# Designing a helical minibinder for a Trichoplax PH domain-containing protein

The target is a PH domain-containing protein from Trichoplax.

Target sequence: MEESGNSHKEGWLYKRHSNFVAHKWKKLWFRLKDTKLYYGESEQDLIKSLELEGCELAESSIDKKEFCFCIKPHKSKRIYYIHACNRDDQNEWMQAICFAKATGNTTDQSQACIIQ

Starting binder: SKLAKLKRKKKEVKKAHRNKKKEFREARKMLRYMSKRRLKRARKKGDKKAIKKIKKKGRRYDRMLRRLEQAAKKNFLKKMSKIKKKMRKVKKQQ

Co-folded model of the target and the binder:
Amino acid sequence: MEESGNSHKEGWLYKRHSNFVAHKWKKLWFRLKDTKLYYGESEQDLIKSLELEGCELAESSIDKKEFCFCIKPHKSKRIYYIHACNRDDQNEWMQAICFAKATGNTTDQSQACIIQ
Amino acid sequence: SKLAKLKRKKKEVKKAHRNKKKEFREARKMLRYMSKRRLKRARKKGDKKAIKKIKKKGRRYDRMLRRLEQAAKKNFLKKMSKIKKKMRKVKKQQ
Repeated sequence: MEESGNSHKEGWLYKRHSNFVAHKWKKLWFRLKDTKLYYGESEQDLIKSLELEGCELAESSIDKKEFCFCIKPHKSKRIYYIHACNRDDQNEWMQAICFAKATGNTTDQSQACIIQ
Repeated sequence: SKLAKLKRKKKEVKKAHRNKKKEFREARKMLRYMSKRRLKRARKKGDKKAIKKIKKKGRRYDRMLRRLEQAAKKNFLKKMSKIKKKMRKVKKQQ
């Protein structure tokens, strides 16, 4: 089979839910499409998203969680902590996110390039 | 002046392109680092099927990143050409 072109990845991950009272890791469905990472409580209810363009991506050991990585969106003070089910899954997610954040302006030109 | 604004835009487009090239270099470095780690683990397990899959995916990422780099370069050249045309028009009108 020839390569499909763009990376597409979805699946269950755990996201750190932080507030001043407590923190906990919530199981959520994530879907990577283009430069956005969508997530929600099920694959039918992906009601939230974060923009990956310009983000910082790194491994993390917060709460001593294994297979953890973090995403800091561009011009945001919020850091998203996510852990996978195993090391290979963590690596696959980080590779896909790394590629997605690199796609920058290549998918959409300025309005000056659109002729209607 | 109109010409001064166009010169500033030209500098901004050049700076944005330099930053994008840096982003592609860093992405390539991280993707290769992750592939190397996965290969090391698969080789220790003697998992030949996993080794083949990891290598194939790494080559796929390299090809896709090269296409993105080419598209970004074409976009940059197009923007520069449009700015240069506008600068010529402004000079003619002054």

All structures and binding effects here are computed rather than measured, and they may be mistaken.

## The target's Gln95–Phe99 face

Trial 1 makes L65W in the starting binder, and computed binding goes down sharply. Leu65, in the binder's second helix, only grazes the target's Phe99 and Ala102. Tryptophan packs against Phe99, but the binder shifts and its Arg38 loses a salt bridge to target Glu92. The indole is probably too bulky here, and the starting design remains the parent.

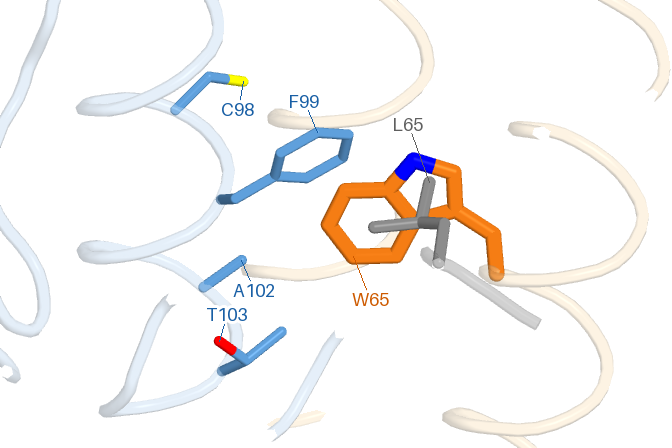
L65W near target Phe99 and Ala102, with the old side chain gray, the new one orange and target residues blue. Only one of the repeated predictions is pictured each time, with dashes for its possible hydrogen bonds; the text goes by what most predictions agree on, which may be fewer bonds.

In trial 2, K20Q/Y61Q is predicted to bind much more weakly and is dropped. Gln20, in the first helix, settles against target Asn105, which lysine hardly reached. Tyr61 lay across the target's Gln95 and Phe99; Gln61 still meets Phe99 and hydrogen-bonds to Gln95, but the pose moves. I suspect the missing aromatic ring, though the pair cannot be separated.

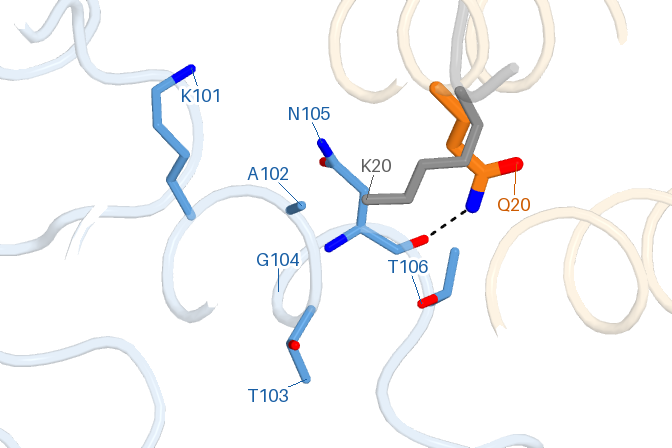
K20Q beside the target's Lys101–Thr106 stretch.

With R38Q, trial 3, computed binding goes up, giving a new parent. Arg38, in the first helix, made a salt bridge to target Glu92 and a hydrogen bond to Gln95. Glutamine gives up both but keeps the packing on target Asn91, while binder Lys57 picks up a hydrogen bond to Gln95. Exposed salt bridges often contribute little, and a shorter, neutral side chain may sit more easily in this arginine-rich stretch.

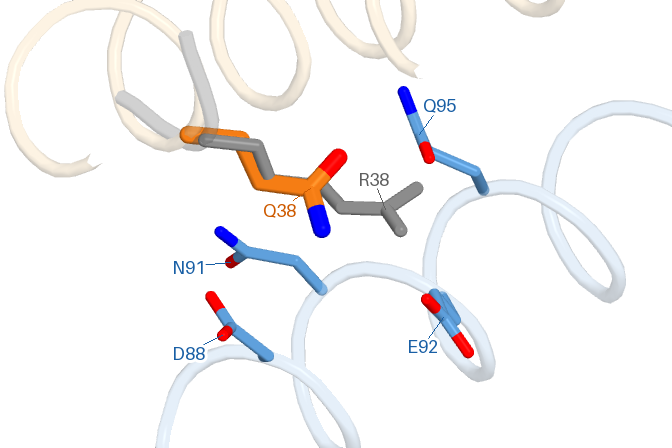
R38Q with target Asp88, Asn91, Glu92 and Gln95.

Trial 4, R37Y/Y61L, sends computed binding far down and is discarded. Binder Arg37 paired with the target's Glu59 and hydrogen-bonded to Asn91; tyrosine bonds to Asp88 instead. Leu61 keeps target Phe99 but not Gln95, and as the binder shifts, its Leu31 leaves target Gln95 and Cys98. Either substitution could be responsible, although this second setback without Tyr61 adds to my suspicion.

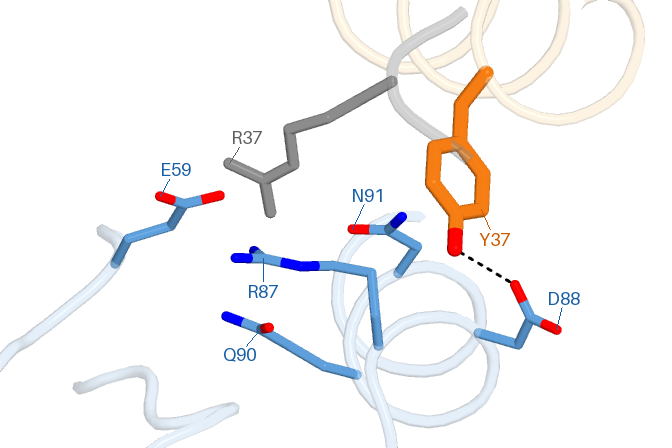
R37Y among target Glu59, Arg87, Asp88 and Asn91.

## The target's N-terminus and Asn105–Thr106 loop

Trial 5 introduces K20E/R60W, which is predicted to bind more tightly and becomes the parent. Binder position 20 rests on target Asn105 both before and after. Arg60, in the second helix, only brushed the target's N-terminus, whereas Trp60 packs on its Glu2, Asn6 and Phe99. The broad ring plausibly extends the nonpolar contact around Phe99, though this trial alone cannot assign the gain.

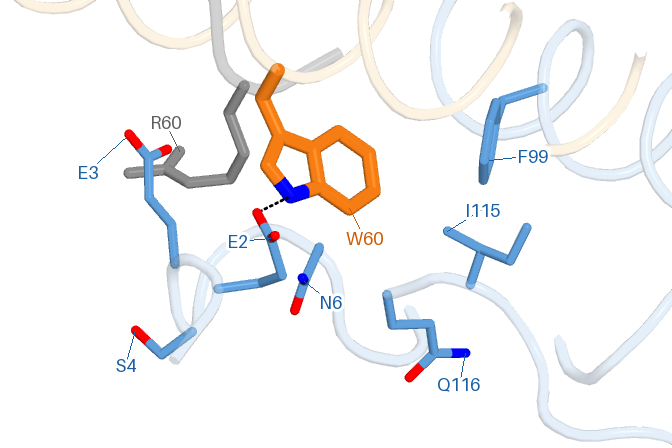
R60W near target Glu2, Asn6 and Phe99.

Computed binding rises again with M34L/L68H in trial 6, and both substitutions are carried forward. In the first helix, Leu34 covers the same target residues as methionine, Asn91, Met94 and Gln95, and adds a backbone hydrogen bond with Asn91. In the second, His68 gives up leucine's contact with target Phe99, stays on Thr103 and Thr106, and hydrogen-bonds to Thr106, including its backbone. A polar ring seems well matched to these threonines, but its share of the gain is unknown.

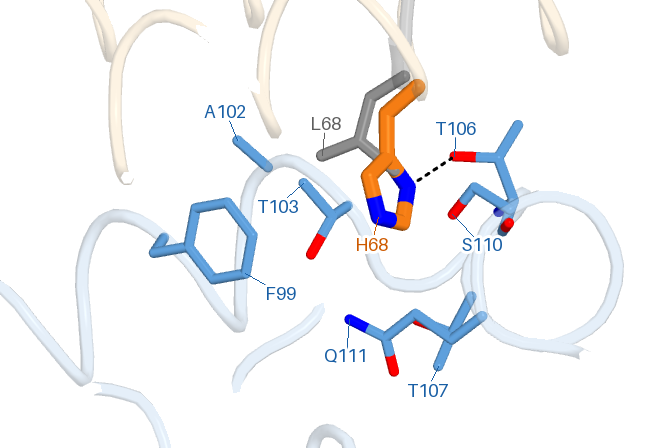
L68H beside target Phe99, Thr103 and Thr106.

Trial 7, E20K/K86R, leaves computed binding about level, so the parent stays. The restored Lys20 hydrogen-bonds to the backbone of target Ala102, while binder Glu23 loses its salt bridge to target Lys101. Binder position 86 makes no lasting contact either way. That lysine can return so cheaply suggests Trp60 supplied the gain in trial 5.

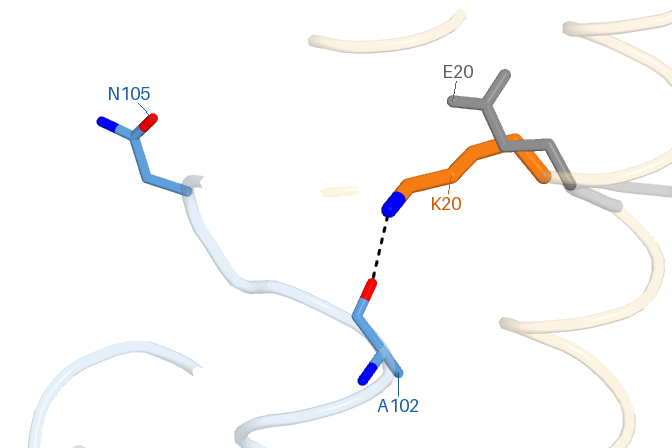
E20K with target Ala102 and Asn105.

## The Asn91, Met94 and Gln95 patch

For L34M alone, trial 8, computed binding goes down, and leucine is retained. Methionine packs on the same target residues, but the backbone hydrogen bond with Asn91 disappears, and binder Arg41 comes close to the like-charged target Arg87. This reversal supports a contribution from Leu34 in trial 6, perhaps because its branched, less flexible side chain seats the helix better.

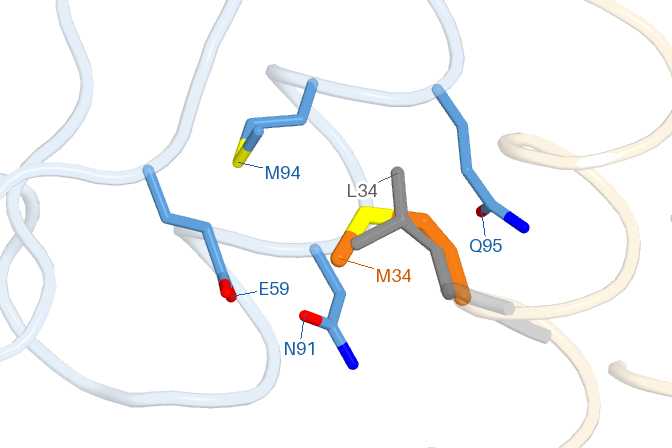
L34M against target Asn91, Met94 and Gln95.

Trial 9 tests A27N/L34T, which is predicted to bind more weakly and is set aside. Binder Asn27 reaches further than alanine, packing on target Cys98, Lys101 and Ala102 and hydrogen-bonding to Lys101. Thr34 bonds to target Gln95 but no longer covers Asn91 or Met94, and binder His68 loses contacts with target Thr106. Threonine may be too short for the patch, though Asn27 could also be at fault.

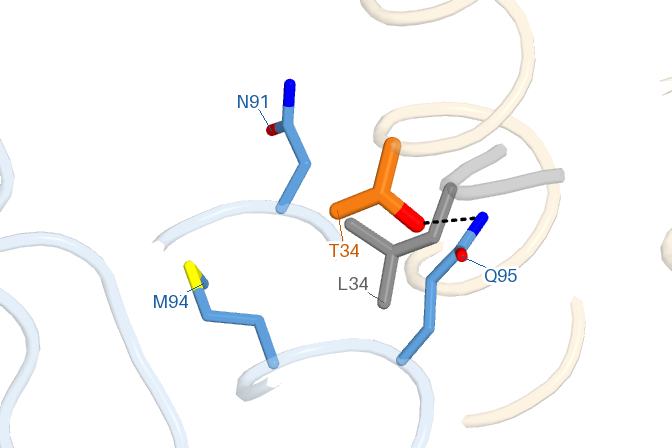
L34T by target Asn91, Met94 and Gln95.

A steep fall in computed binding follows L34D/R67M in trial 10, and the parent stands. Binder position 67 has no steady contact before or after. Asp34 scarcely reaches the target, the pose shifts, and binder Leu31 comes off target Gln95 and Cys98. The likely cause is a short, charged group, costly to strip of water, replacing leucine near target Met94 and the acidic Glu92.

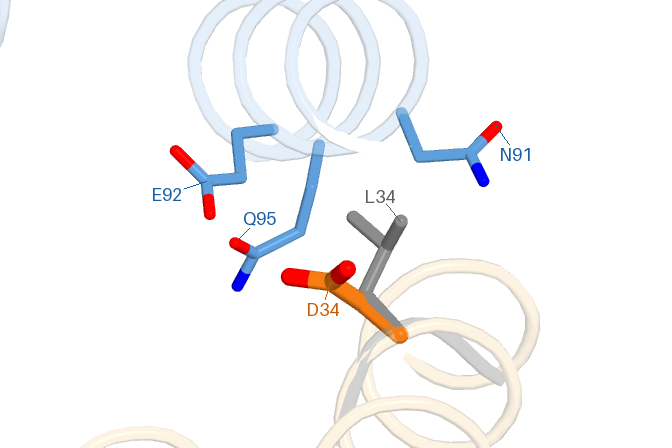
L34D near target Asn91, Glu92 and Gln95, with the old binder laid onto the new pose.

## Around Ala102, Thr106 and Glu59

Trial 11, E20K/R28Q, makes little difference to computed binding and is not kept. Binder Lys20 again finds the backbone of target Ala102, and the salt bridge from binder Glu23 to target Lys101 again goes, so the two may offset each other. Neither arginine nor glutamine at binder position 28 holds on to the target.

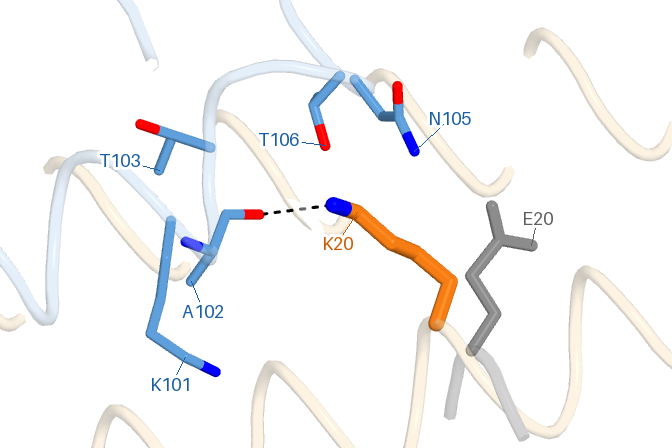
E20K beside target Lys101, Ala102 and Asn105.

A71R, trial 12, is predicted to bind about as tightly as the parent, which is retained. Binder Ala71 already touches target Thr106, and arginine adds a hydrogen bond to its backbone. Tethering a long, flexible side chain may cost as much as that bond returns.

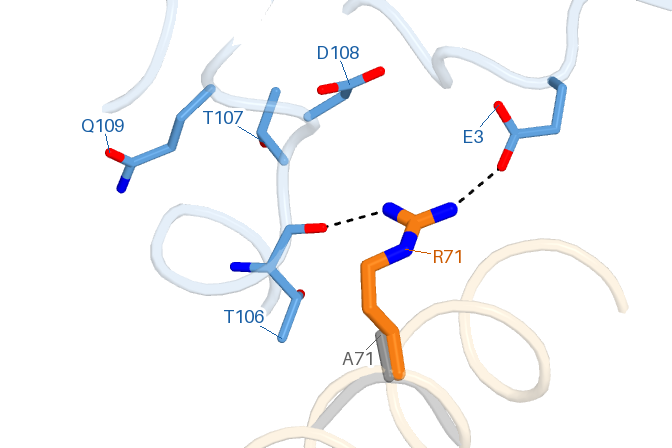
A71R by the target's Thr106–Gln109 stretch.

Computed binding also holds steady for F24L in trial 13, so Phe24 stays. This first-helix ring only skims target Ala102, Thr103 and Thr106. Leucine packs on Ala102, while binder Ala71 slips off Thr106. The position apparently does not need an aromatic side chain.

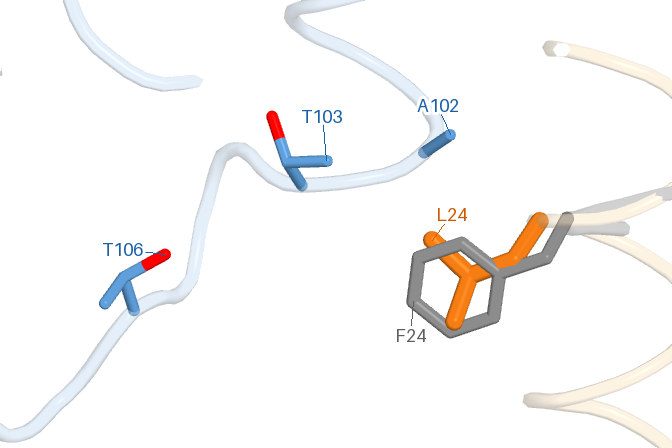
F24L with target Ala102, Thr103 and Thr106.

In trial 14, E20K/R37K brings no appreciable change in computed binding and is not adopted. Binder Lys20 behaves as before. Lys37 keeps the salt bridge to target Glu59, shedding both arginine's hydrogen bond to Asn91 and its close approach to Arg87. Positive charge may be what matters here, which would also fit the tyrosine result in trial 4.

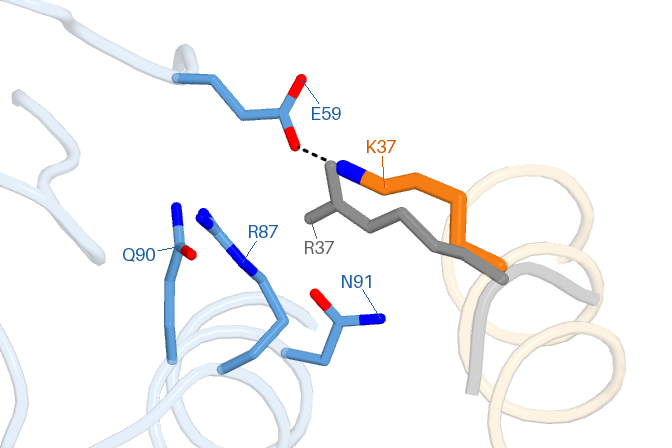
R37K near target Glu59, Arg87 and Asn91.

Trial 15 combines F24L/R63A, with computed binding and the parent both unchanged. Binder Leu24 again packs on target Ala102, while binder His68 and Ala71 lose their packing on Thr106. Binder Arg63 paired with target Glu3 in the starting design but has no steady partner in this parent, which probably explains why alanine is tolerated.

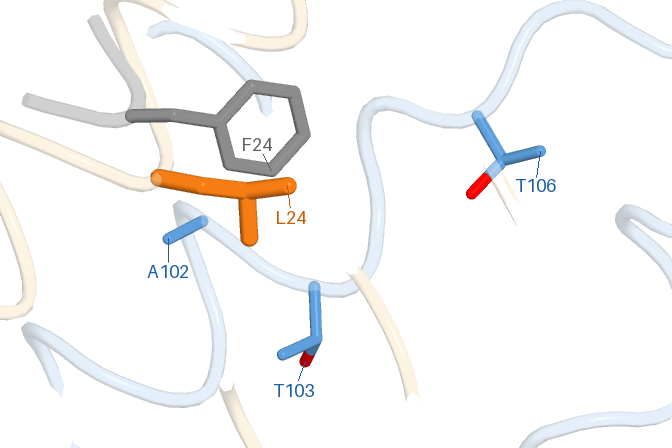
F24L alongside target Ala102, Thr103 and Thr106.

## Cys98 and the surrounding surface

Trial 16, M30K/L31Y, is predicted to bind far more weakly and is rejected. In the parent, binder Met30 and Leu31 both rest on target Cys98, and Leu31 also meets Gln95. The variant cannot be placed reliably, so its contacts are unknown. A charge on this nonpolar spot or an oversized ring could each disrupt the fit.

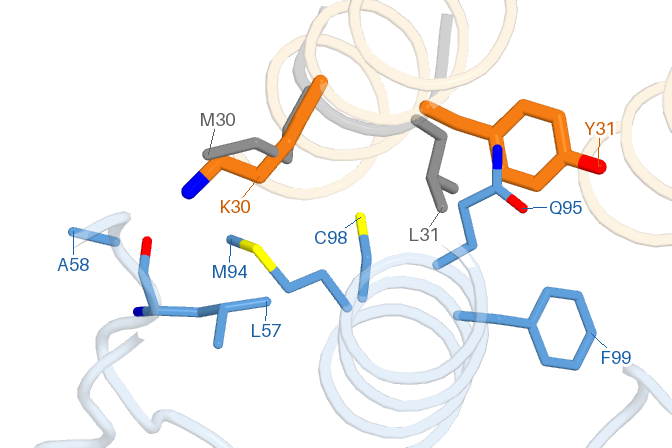
M30K/L31Y with target Leu57, Met94, Gln95, Cys98 and Phe99.

K86R by itself, trial 17, leaves computed binding essentially where it was and is not carried forward. Neither side chain at this second-helix position engages the target. Binder Ala71 nevertheless loses target Thr106, suggesting that this contact comes and goes easily.

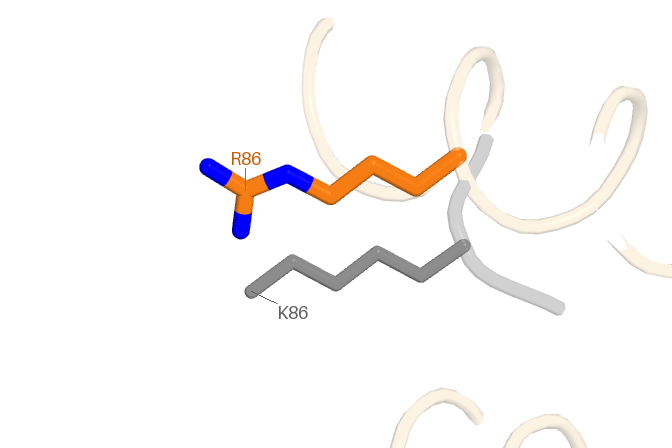
K86R, with no target residue close enough to draw.

With E20H/K56V in trial 18, computed binding hardly moves, and the parent remains. Binder His20 packs on target Asn105 and Thr106 and hydrogen-bonds to the Asn105 backbone, but binder His68 loses some of its hold on Thr106. Val56 gives up lysine's faint contact with target Met1. The loop seems to exchange partners without net benefit.

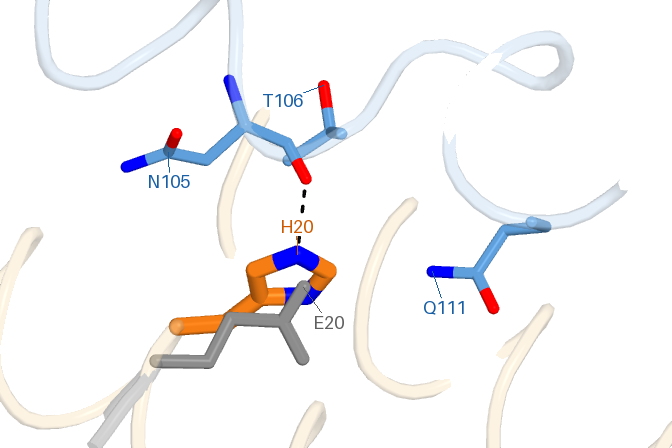
E20H near target Asn105, Thr106 and Gln111.

Trial 19, K40R/Q93A, is predicted to bind much like the parent and is not kept. Neither binder position contacts the target steadily before or after substitution, consistent with the flat result.

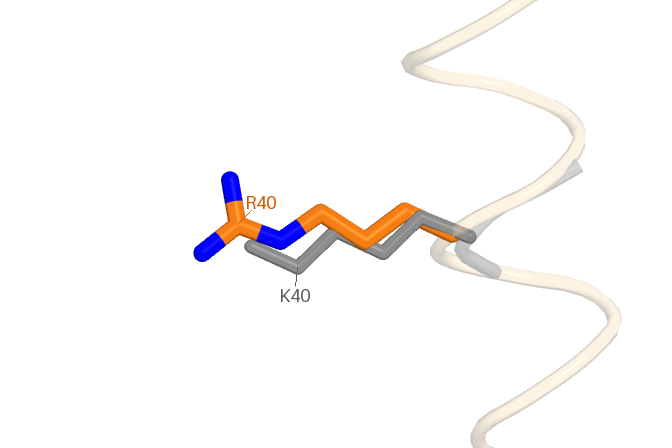
K40R, with no target residue within drawing range.

## The complex as a whole

The best design is the one from trial 6, carrying K20E/M34L/R38Q/R60W/L68H. It is predicted to bind far more tightly than the starting binder, with a confidently modelled interface.

Final binder: SKLAKLKRKKKEVKKAHRNEKKEFREARKMLRYLSKRQLKRARKKGDKKAIKKIKKKGRWYDRMLRRHEQAAKKNFLKKMSKIKKKMRKVKKQQ

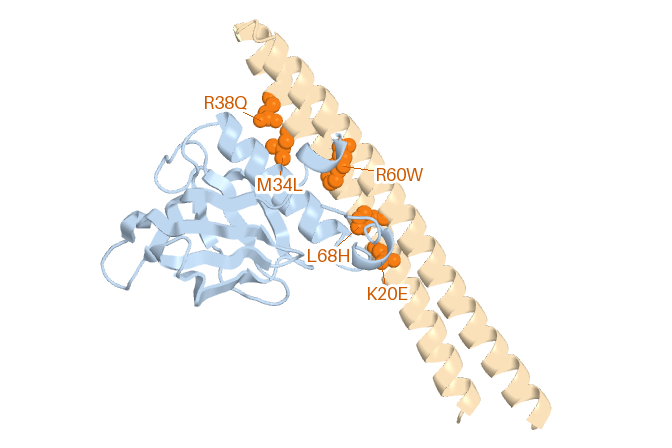
The final complex, with the target pale blue, the binder pale orange and side chains that differ from the start as orange spheres.

The predictions favor a binder whose two helices cover the target helix running from Arg87 to Thr103. On the binder's first helix, they favor leucine at 34 against target Asn91, Met94 and Gln95, with nonpolar Met30 and Leu31 on Cys98. Neutral glutamine does better than arginine at binder position 38, and either arginine or lysine at 37 can pair with target Glu59.

On the second helix, the favored arrangement surrounds target Phe99 with Trp60, Tyr61, Met64 and Leu65, while His68 offers hydrogen bonds to target Thr106. The individual roles of Tyr61 and His68 remain inferences, since neither was changed alone.

The predictions argue against tryptophan at binder position 65 and methionine at 34 and, from paired substitutions, against short polar residues at 34, removing the ring at 61 and combining Lys30 with Tyr31. Extra hydrogen bonds from binder positions 20 and 71 bring no computed gain, nor do substitutions away from the target. Close, well-sized packing on the central patch appears to matter most.